The target is a fibronectin type-III domain of human Protogenin: APYNVHAETMSSSAILLAWERPLYNSDKVIAYSVHYMKAEGLNNEEYQVVIGNDTTHYIIDDLEPASNYTFYIVAYMPMGASQMSDHVTQNTLED

The starting design is a 122-residue nanobody: QVQLQESGGGLVQPGGSLRLSCAASGFTFSKYYMYWVRQAPEKGLEWVSTISRRGGYTYYKDSVKGRFTVSRDNAKNTLYLQMNSLKPEDAAQYYCARPSPGFDSNGFAGYRGQGTQVTVSS

Modelled complex:
């Protein structure tokens, strides 16, 4: 699994995520998938963004202001998807 | 049913340009990040580009950055890839994709269409 996942609030609508490649088979990663949802409330929809293997950071935008979000990362490899990273929670600023 | 249909591929010479289109139906297009992947003969799928839900943020594989432009028209449920300065290594079957729910060992591409072939003659 990707590890060392960190989040930094960029604005009222954007959060930067950064992580490290999996310890094993890191050269086999073909893409990362960022998963996120609001951390609070009922029946929150989970969203997914697929990005390439040549970065370990990504800015999630179009987020609601003054909101908490939970994130995790998955690495996709030819042999299959990795386990989820640890979850990280981070909030957006007020607008 | 999620449906994606790619078009716009063809044969070009090195340095040429193509604009790919992807018509989407069966889901709320504007609620999803969309992406392009490609597959050359005897190679696995390779991510090319991703675009945010409203098109405000675009991301590219390093080797295509500055040459390819991803865009979307949410009113027309259409995803685009403008490919300029094409090189022989860009030749591949190109697919547009929407992320699939959950994890899946083949889920890198998510939901995708039949693809459209891009050929670059040298």
């Amino acid at each position: 699994a990707p590890y060392n996942v960190h989040a930094e609030t960029m604005s009222s609508s954007a959060i930067l995520l950064a992580w490290e490649r999996p310890l094993y088979n890191s050269d086999k990663v073909i893409a990362y998938s960022v998963h996120y949802m609001k951390a609070e409330g009922l029946n929150n929809e989970e969203y997914q963004v697929v990005i390439g293997n040549d970065t370990t950071h990504y800015i999630i935008d179009d987020l609601e202001p003054a909101s908490n979000y939970t994130f995790y990362i998955v690495a996709y490899m030819p042999m299959g998807a990795s386990q989820m990273s640890d979850h990280v929670t981070q909030n957006t600023l007020e607008d | 049913q999620v449906q994606l249909q790619e078009s716009g591929g063809g044969l070009v010479q090195p340095g040429g340009s193509l604009r790919l289109s992807c018509a989407a139906s069966g889901f709320t297009f504007s609620k999803y990040y969309m992406y392009w992947v490609r597959q050359a003969p005897e190679k696995g799928l390779e991510w090319v580009s991703t675009i945010s839900r409203r098109g405000g943020y675009t991301y590219y594989k390093d080797s295509v950055k500055g040459r390819f432009t991803v865009s979307r028209d949410n009113a027309k449920n259409t995803l685009y890839l403008q490919m300029n300065s094409l090189k022989p290594e860009d030749a591949a079957q190109y697919y547009c994709a929407r992320p699939s729910p959950g994890f899946d060992s083949n889920g890198f591409a998510g939901y995708r269409g039949q693809g459209t072939q891009v050929t670059v003659s040298s």

Structures and binding outcomes alike are computed here, with nothing measured at the bench. Numbering runs sequentially along each chain rather than by an antibody scheme, and residues belong to the binder unless labelled as the target's.

The nanobody sits across the target's strands and adjoining loops. In CDR1, Tyr33 rests on target Val49 and Tyr58 and hydrogen-bonds to target Asp61, while Tyr35 covers target Val50. In CDR2, Thr50 and Tyr59 hydrogen-bond to the target backbone, and Arg53 and Arg54 meet target Asp62. Framework Trp47 lies on target Ile51 and Gly52, and CDR3 adds packing through Pro99, Phe103 and Phe108. Each trial mutates the template, meaning the best design so far.

## Trial 1: Y35D/S105K

With Y35D/S105K, predicted binding deteriorates sharply relative to the template. Tyr35 packs against target Val50, whereas Ser105 only grazes target Met77 and Gly80. The variant has no reliable pose, but placing a carboxylate against a nonpolar valine is a plausible cost.

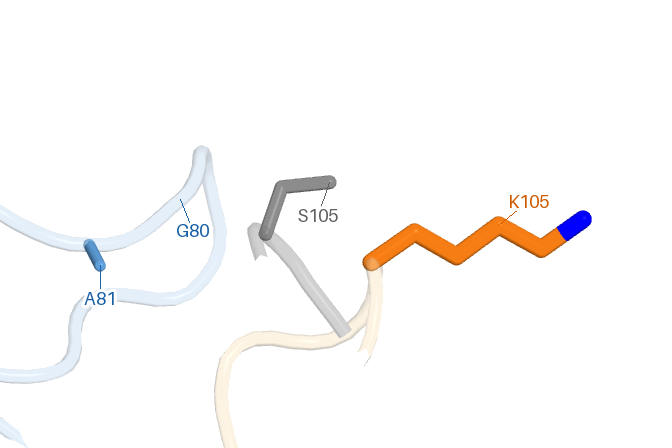
S105K beside target Gly80 and Ala81, with the old side chain gray, the new one orange and target residues blue. In every panel, a dashed line is a polar contact in that particular model; some don't hold up in repeat predictions, and the text doesn't count them.

## Trial 2: Y33I/Y35F/Y59A

In the presence of Y33I/Y35F/Y59A, modelled binding appears greatly diminished, and no convincing pose emerges. The new side chains cannot reproduce the hydrogen bonds from Tyr33 to target Asp61 or from Tyr59 to the backbone of target Ile59. Alanine also removes a ring that lies on target Tyr58.

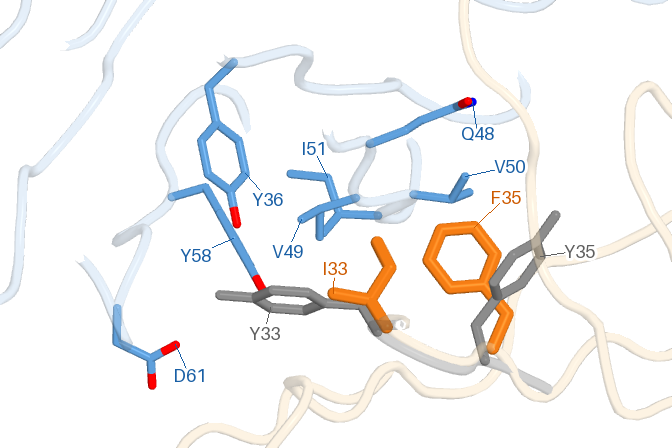
Y33I/Y35F laid onto the template's pose, near target Val49, Val50, Tyr58 and Asp61.

## Trial 3: T50M/Y57F/F108L

If you make T50M/Y57F/F108L, predicted binding goes down. The new contacts are uncertain. Methionine lacks the hydroxyl Thr50 offers the backbone of target Val50, and leucine may underfill the site of Phe108 on target Ile30, Ala31, Val50 and Tyr76.

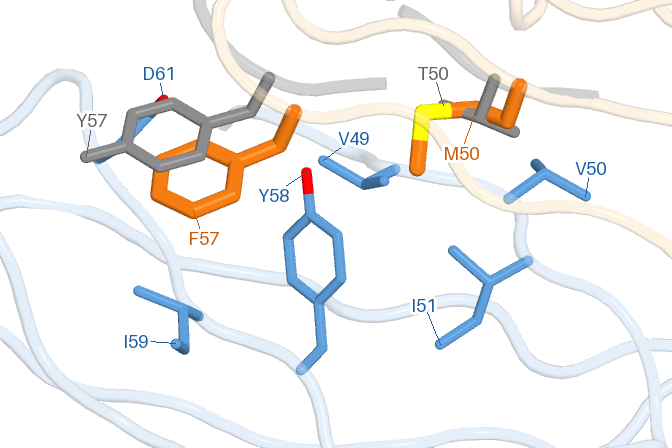
T50M/Y57F with target Val50, Ile59 and Asp61.

## Trial 4: T50W/Y59K/G102Y

Think of T50W/Y59K/G102Y as a large downgrade to predicted binding. It replaces both Thr50 and Tyr59, which bond to the target's strand backbone, and adds bulk where Gly102 skims target Tyr76. Without a trustworthy pose, lost bonds and crowding remain guesses.

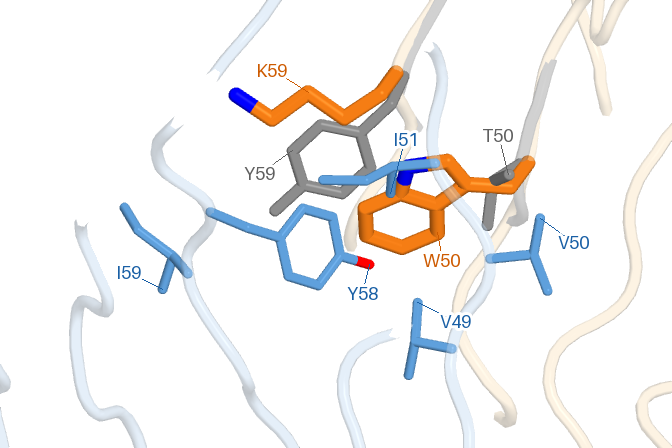
T50W/Y59K laid onto the template's pose, near target Val50, Tyr58 and Ile59.

## Trial 5: Y33E/R53K

Given Y33E/R53K, the variant is expected to surpass the template in binding, and it takes over that role. Glu33 keeps the packing on target Val49 and Tyr58 but hydrogen-bonds to target Tyr36 instead of Asp61. Lys53 stays against target Asp62, exchanging a bond to that residue's backbone for bonds to target Tyr36 and the Asp61 backbone. This shared polar network may explain the gain, though neither mutation is tested alone.

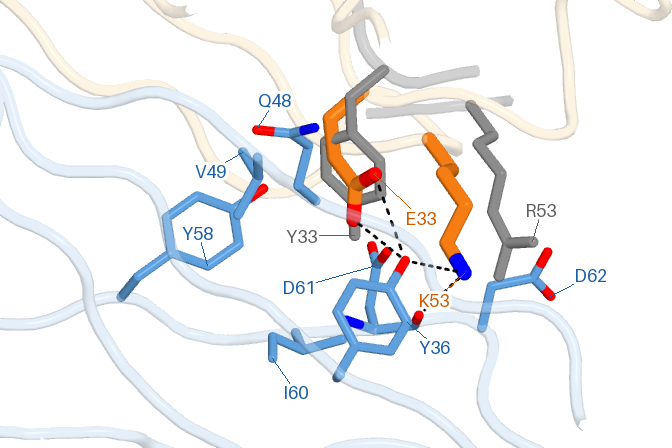
Y33E/R53K with target Tyr36, Val49, Tyr58, Asp61 and Asp62.

## Trial 6: S52R/F103S

With S52R/F103S, computed binding deteriorates severely. Arg52 trades serine's hydrogen bond to target Asp61 for a salt bridge to target Asp62 and contacts with target Tyr36 and Val49. However, the pose shifts, and Glu33 and Lys53 lose their new hydrogen bonds. Ser103 also gives up phenylalanine's packing on target His35, Tyr72, Val74 and Met84. The salt bridge apparently cannot repay these losses.

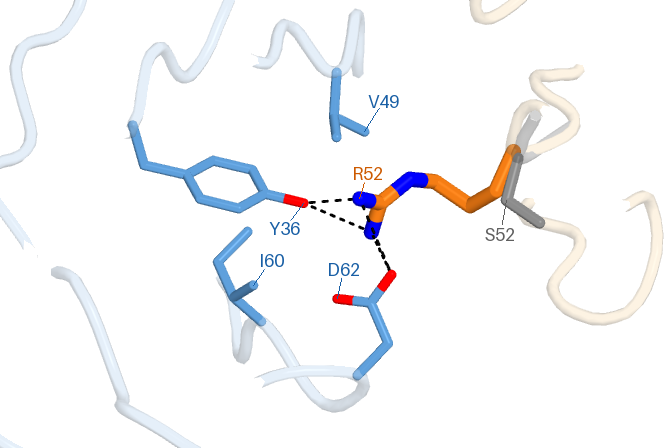
S52R near target Tyr36, Val49 and Asp62, with the old binder laid onto the new pose.

## Trial 7: I51F/S52L/P99Y

In the presence of I51F/S52L/P99Y, predicted binding appears much diminished. Leucine cannot supply the Ser52 hydrogen bond to target Asp61, and tyrosine may be too large where Pro99 meets target Gln48. No dependable pose is available to check either idea.

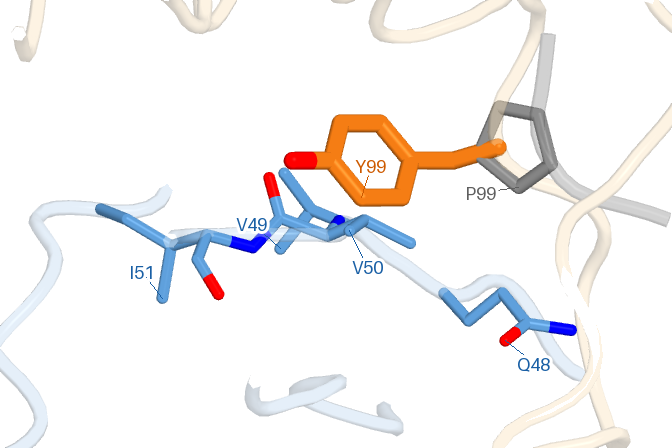
P99Y laid onto the template's pose, near target Gln48 and Val50.

## Trial 8: Y32L/Y35I/Y59K

Make Y32L/Y35I/Y59K, and modelled binding goes down. Position 32 stays peripheral, and Ile35 still covers target Val50. Lys59, however, loses tyrosine's packing on target Ile51 and Tyr58 and its bond to the target Ile59 backbone, making it the likeliest cause. Ser52 and Tyr57 also lose contacts with target Asp61.

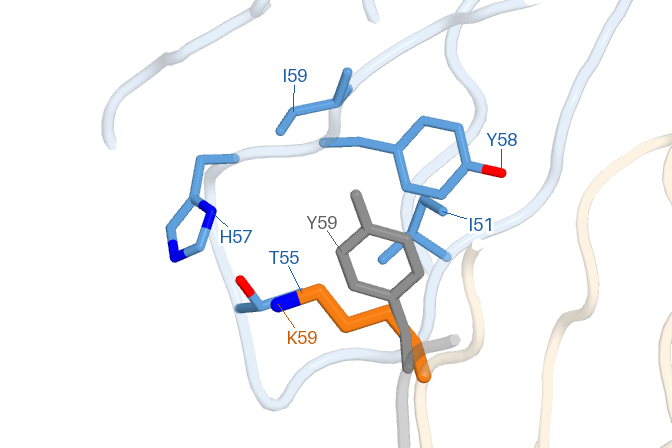
Y59K with target Ile51, Tyr58 and Ile59.

## Trial 9: T50I/F103M/G107L

T50I/F103M/G107L amounts to a major downgrade in predicted binding, with the pose unresolved. Isoleucine is branched like threonine but has no hydroxyl for the target Val50 backbone. Losing the Phe103 ring or adding bulk near target Tyr76 may also matter.

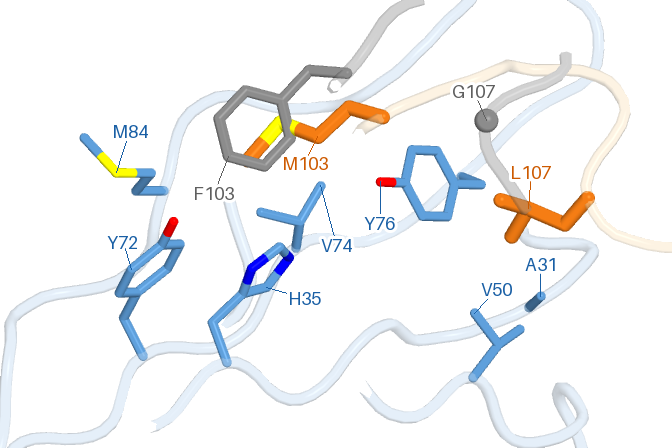
F103M/G107L with target Ala31, His35, Val74 and Tyr76.

## Trial 10: G107L/F108T

Given G107L/F108T, binding is expected to fall short of the template's. Leu107 takes over the Phe108 patch of target Ile30, Ala31, Val50 and Tyr76, while Thr108 makes no lasting contact. Covering the same residues from the neighbouring position seems a poor substitute for the aromatic ring.

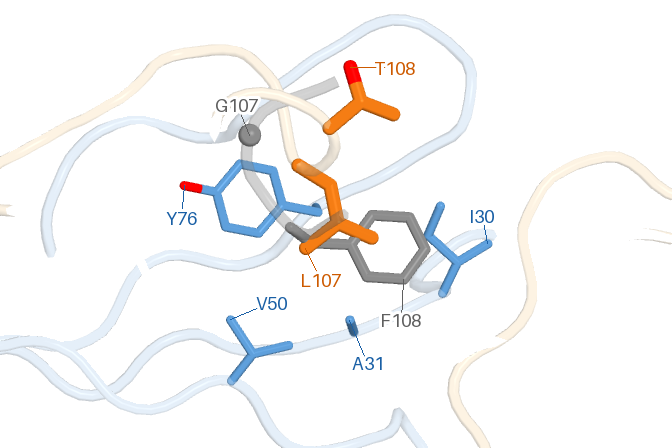
G107L/F108T with target Ile30, Ala31, Val50 and Tyr76.

## Trial 11: K53S/F103Y/G107L

With K53S/F103Y/G107L, predicted binding deteriorates. Ser53 bonds to target Asp62 instead of target Tyr36 and Asp61, and the Arg54 salt bridge disappears. Glu33 now lies near the like charge of target Asp62, suggesting that lysine helps offset repulsion. Tyr103 still packs on target Val74 and Met84, while Leu107 appears to displace Phe108 from target Ile30 and Ala31.

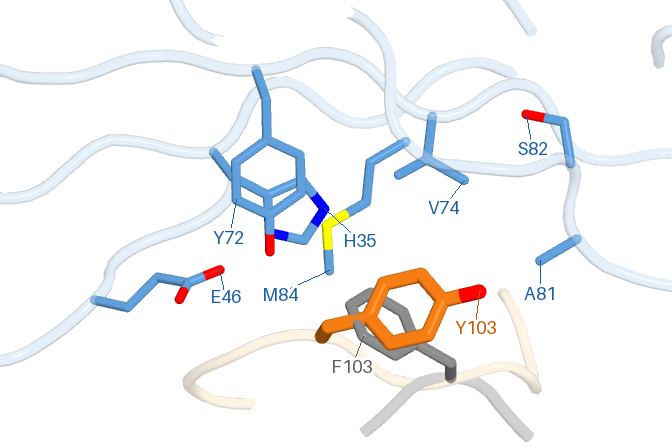
F103Y near target Val74, Ala81 and Met84, with the old binder laid onto the new pose.

## Trial 12: Y35W/Y57F/F103S

In the presence of Y35W/Y57F/F103S, computed binding appears severely diminished, and the binder cannot be placed reliably. Tryptophan may crowd target Val50, and serine offers little to the largely hydrophobic Phe103 site. Position 57, beside target Ile59 and Asp61, loses only a hydroxyl.

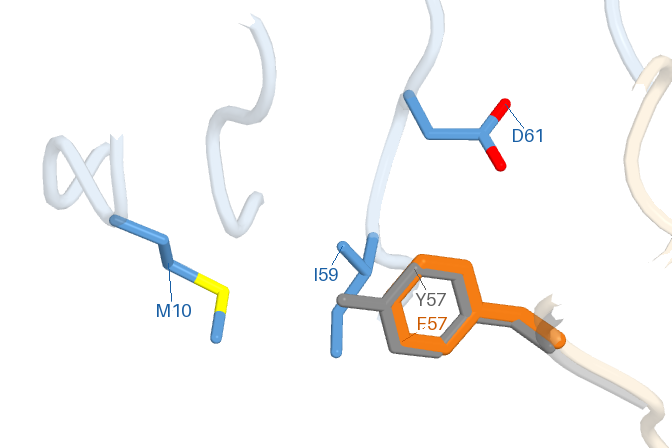
Y57F laid onto the template's pose, near target Met10, Ile59 and Asp61.

## Trial 13: E33F/F103Y/G107L

If you make E33F/F103Y/G107L, predicted binding drops steeply, leaving no credible pose. The last two mutations also occur in trial 11, which retains a pose. That casts suspicion on Phe33, which cannot keep glutamate's hydrogen bond to target Tyr36.

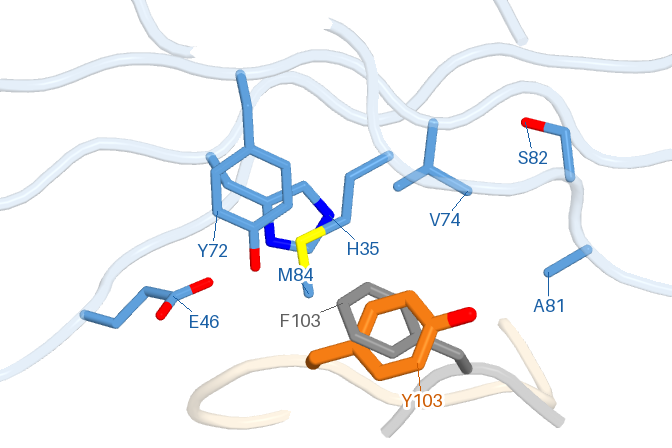
F103Y laid onto the template's pose, near target His35, Tyr72, Val74 and Met84.

## Trial 14: R54L/G107Y/A109G

Think of R54L/G107Y/A109G as an upgrade to predicted binding, and as the new template. Leu54 gives up the salt bridge to target Asp62 but packs against both target Asp61 and Asp62, bonding to the former through its own backbone. Tyr107 only brushes target Tyr76, Gly109 has no steady contact, and Phe103 now rests on just target Val74 and Ala81. A closer fit at the acidic loop may help, though the mutations' effects cannot be separated.

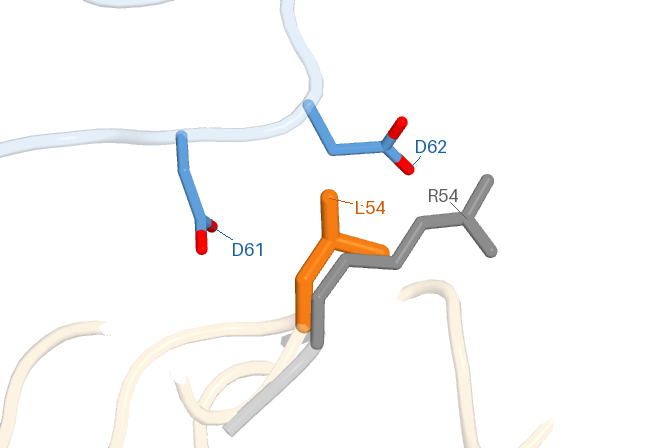
R54L with target Asp61 and Asp62.

## Trial 15: Y32K/Y59N/F103N

Given Y32K/Y59N/F103N, the variant is expected to bind less well than the template. Lys32 swaps packing on target Tyr47 for a salt bridge to target Glu45. Both asparagines scarcely reach the target, and the bond to the target Ile59 backbone disappears. The lost aromatic contacts probably outweigh the new charge pair.

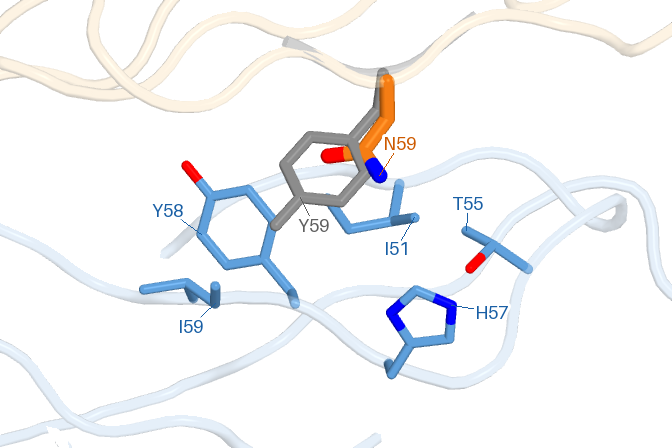
Y59N with target Ile51, Thr55, Tyr58 and Ile59.

## Trial 16: G56I/D104P/Y107P

With G56I/D104P/Y107P, predicted binding improves, and the variant becomes the template. Positions 104 and 107 go from grazing target Tyr76 to engaging it: Pro104 through a backbone hydrogen bond, and Pro107 by packing on it and on target Ala31. Ile56 remains marginal at target Asp61. The prolines may stiffen CDR3 in a useful shape, despite lost backbone bonds from Gly102 and Ser105.

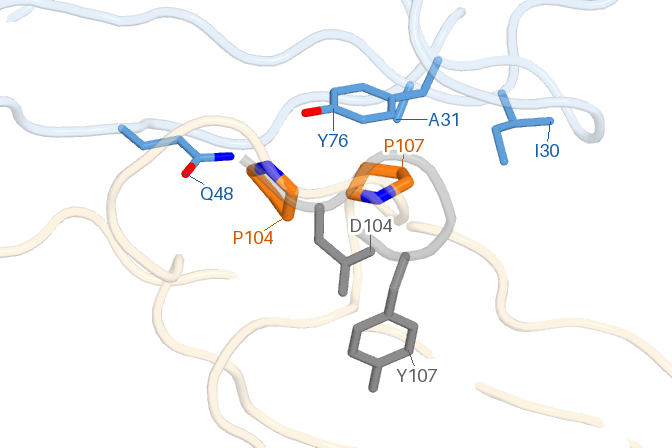
D104P/Y107P near target Ala31 and Tyr76, with the old binder laid onto the new pose.

## Trial 17: S52W/P104W

In the presence of S52W/P104W, modelled binding appears greatly diminished. Bulky rings replace compact residues that bond to target Asp61 and Tyr76. Crowding is plausible, but the pose is too uncertain to show it.

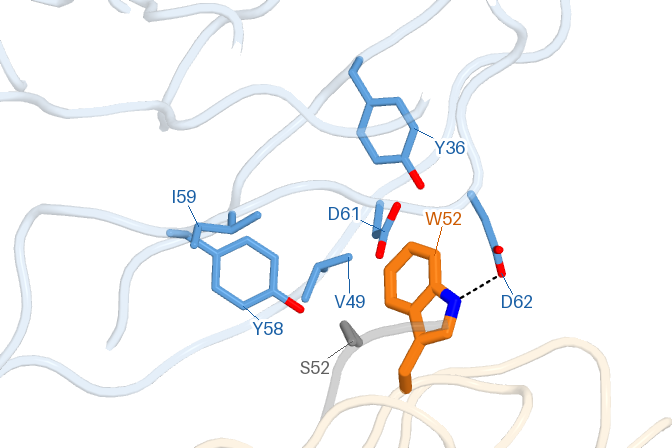
S52W with target Tyr36, Val49, Asp61 and Asp62.

## The resulting design

The best design comes from trial 16 and carries Y33E/R53K/R54L/G56I/D104P/G107P/A109G: QVQLQESGGGLVQPGGSLRLSCAASGFTFSKYEMYWVRQAPEKGLEWVSTISKLGIYTYYKDSVKGRFTVSRDNAKNTLYLQMNSLKPEDAAQYYCARPSPGFPSNPFGGYRGQGTQVTVSS

Its predicted binding is far better than the starting design's, and its modelled interface is moderately confident.

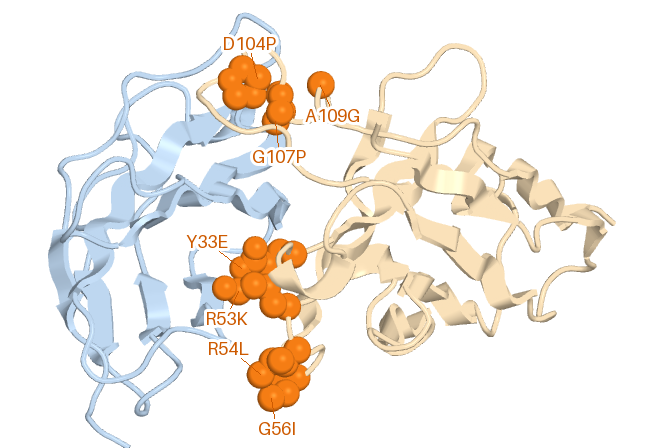
The whole final complex, with the target pale blue, the binder pale orange and side chains that differ from the start as orange spheres.

Along the target's strands, the predictions favor aromatic packing from Tyr35, Trp47, Tyr57 and Tyr59, with Thr50 and Tyr59 bonding to the target backbone. Around target Tyr36, Asp61 and Asp62, they favor Glu33 paired with Lys53, a small hydrogen-bonding residue at 52, and packing at 54, where a positive charge is dispensable. Near target Ala31, Val50 and Tyr76, they favor prolines at 104 and 107 beside an aromatic Phe108. Phe103 is retained, although it is not among the main final contacts.

The predictions disfavor variants with bulk at 50 or 52, leucine at 107, or polar replacements for the rings at 59, 103 and 108, even when a new salt bridge forms elsewhere. Because every trial combines mutations, these preferences for single positions remain inferences.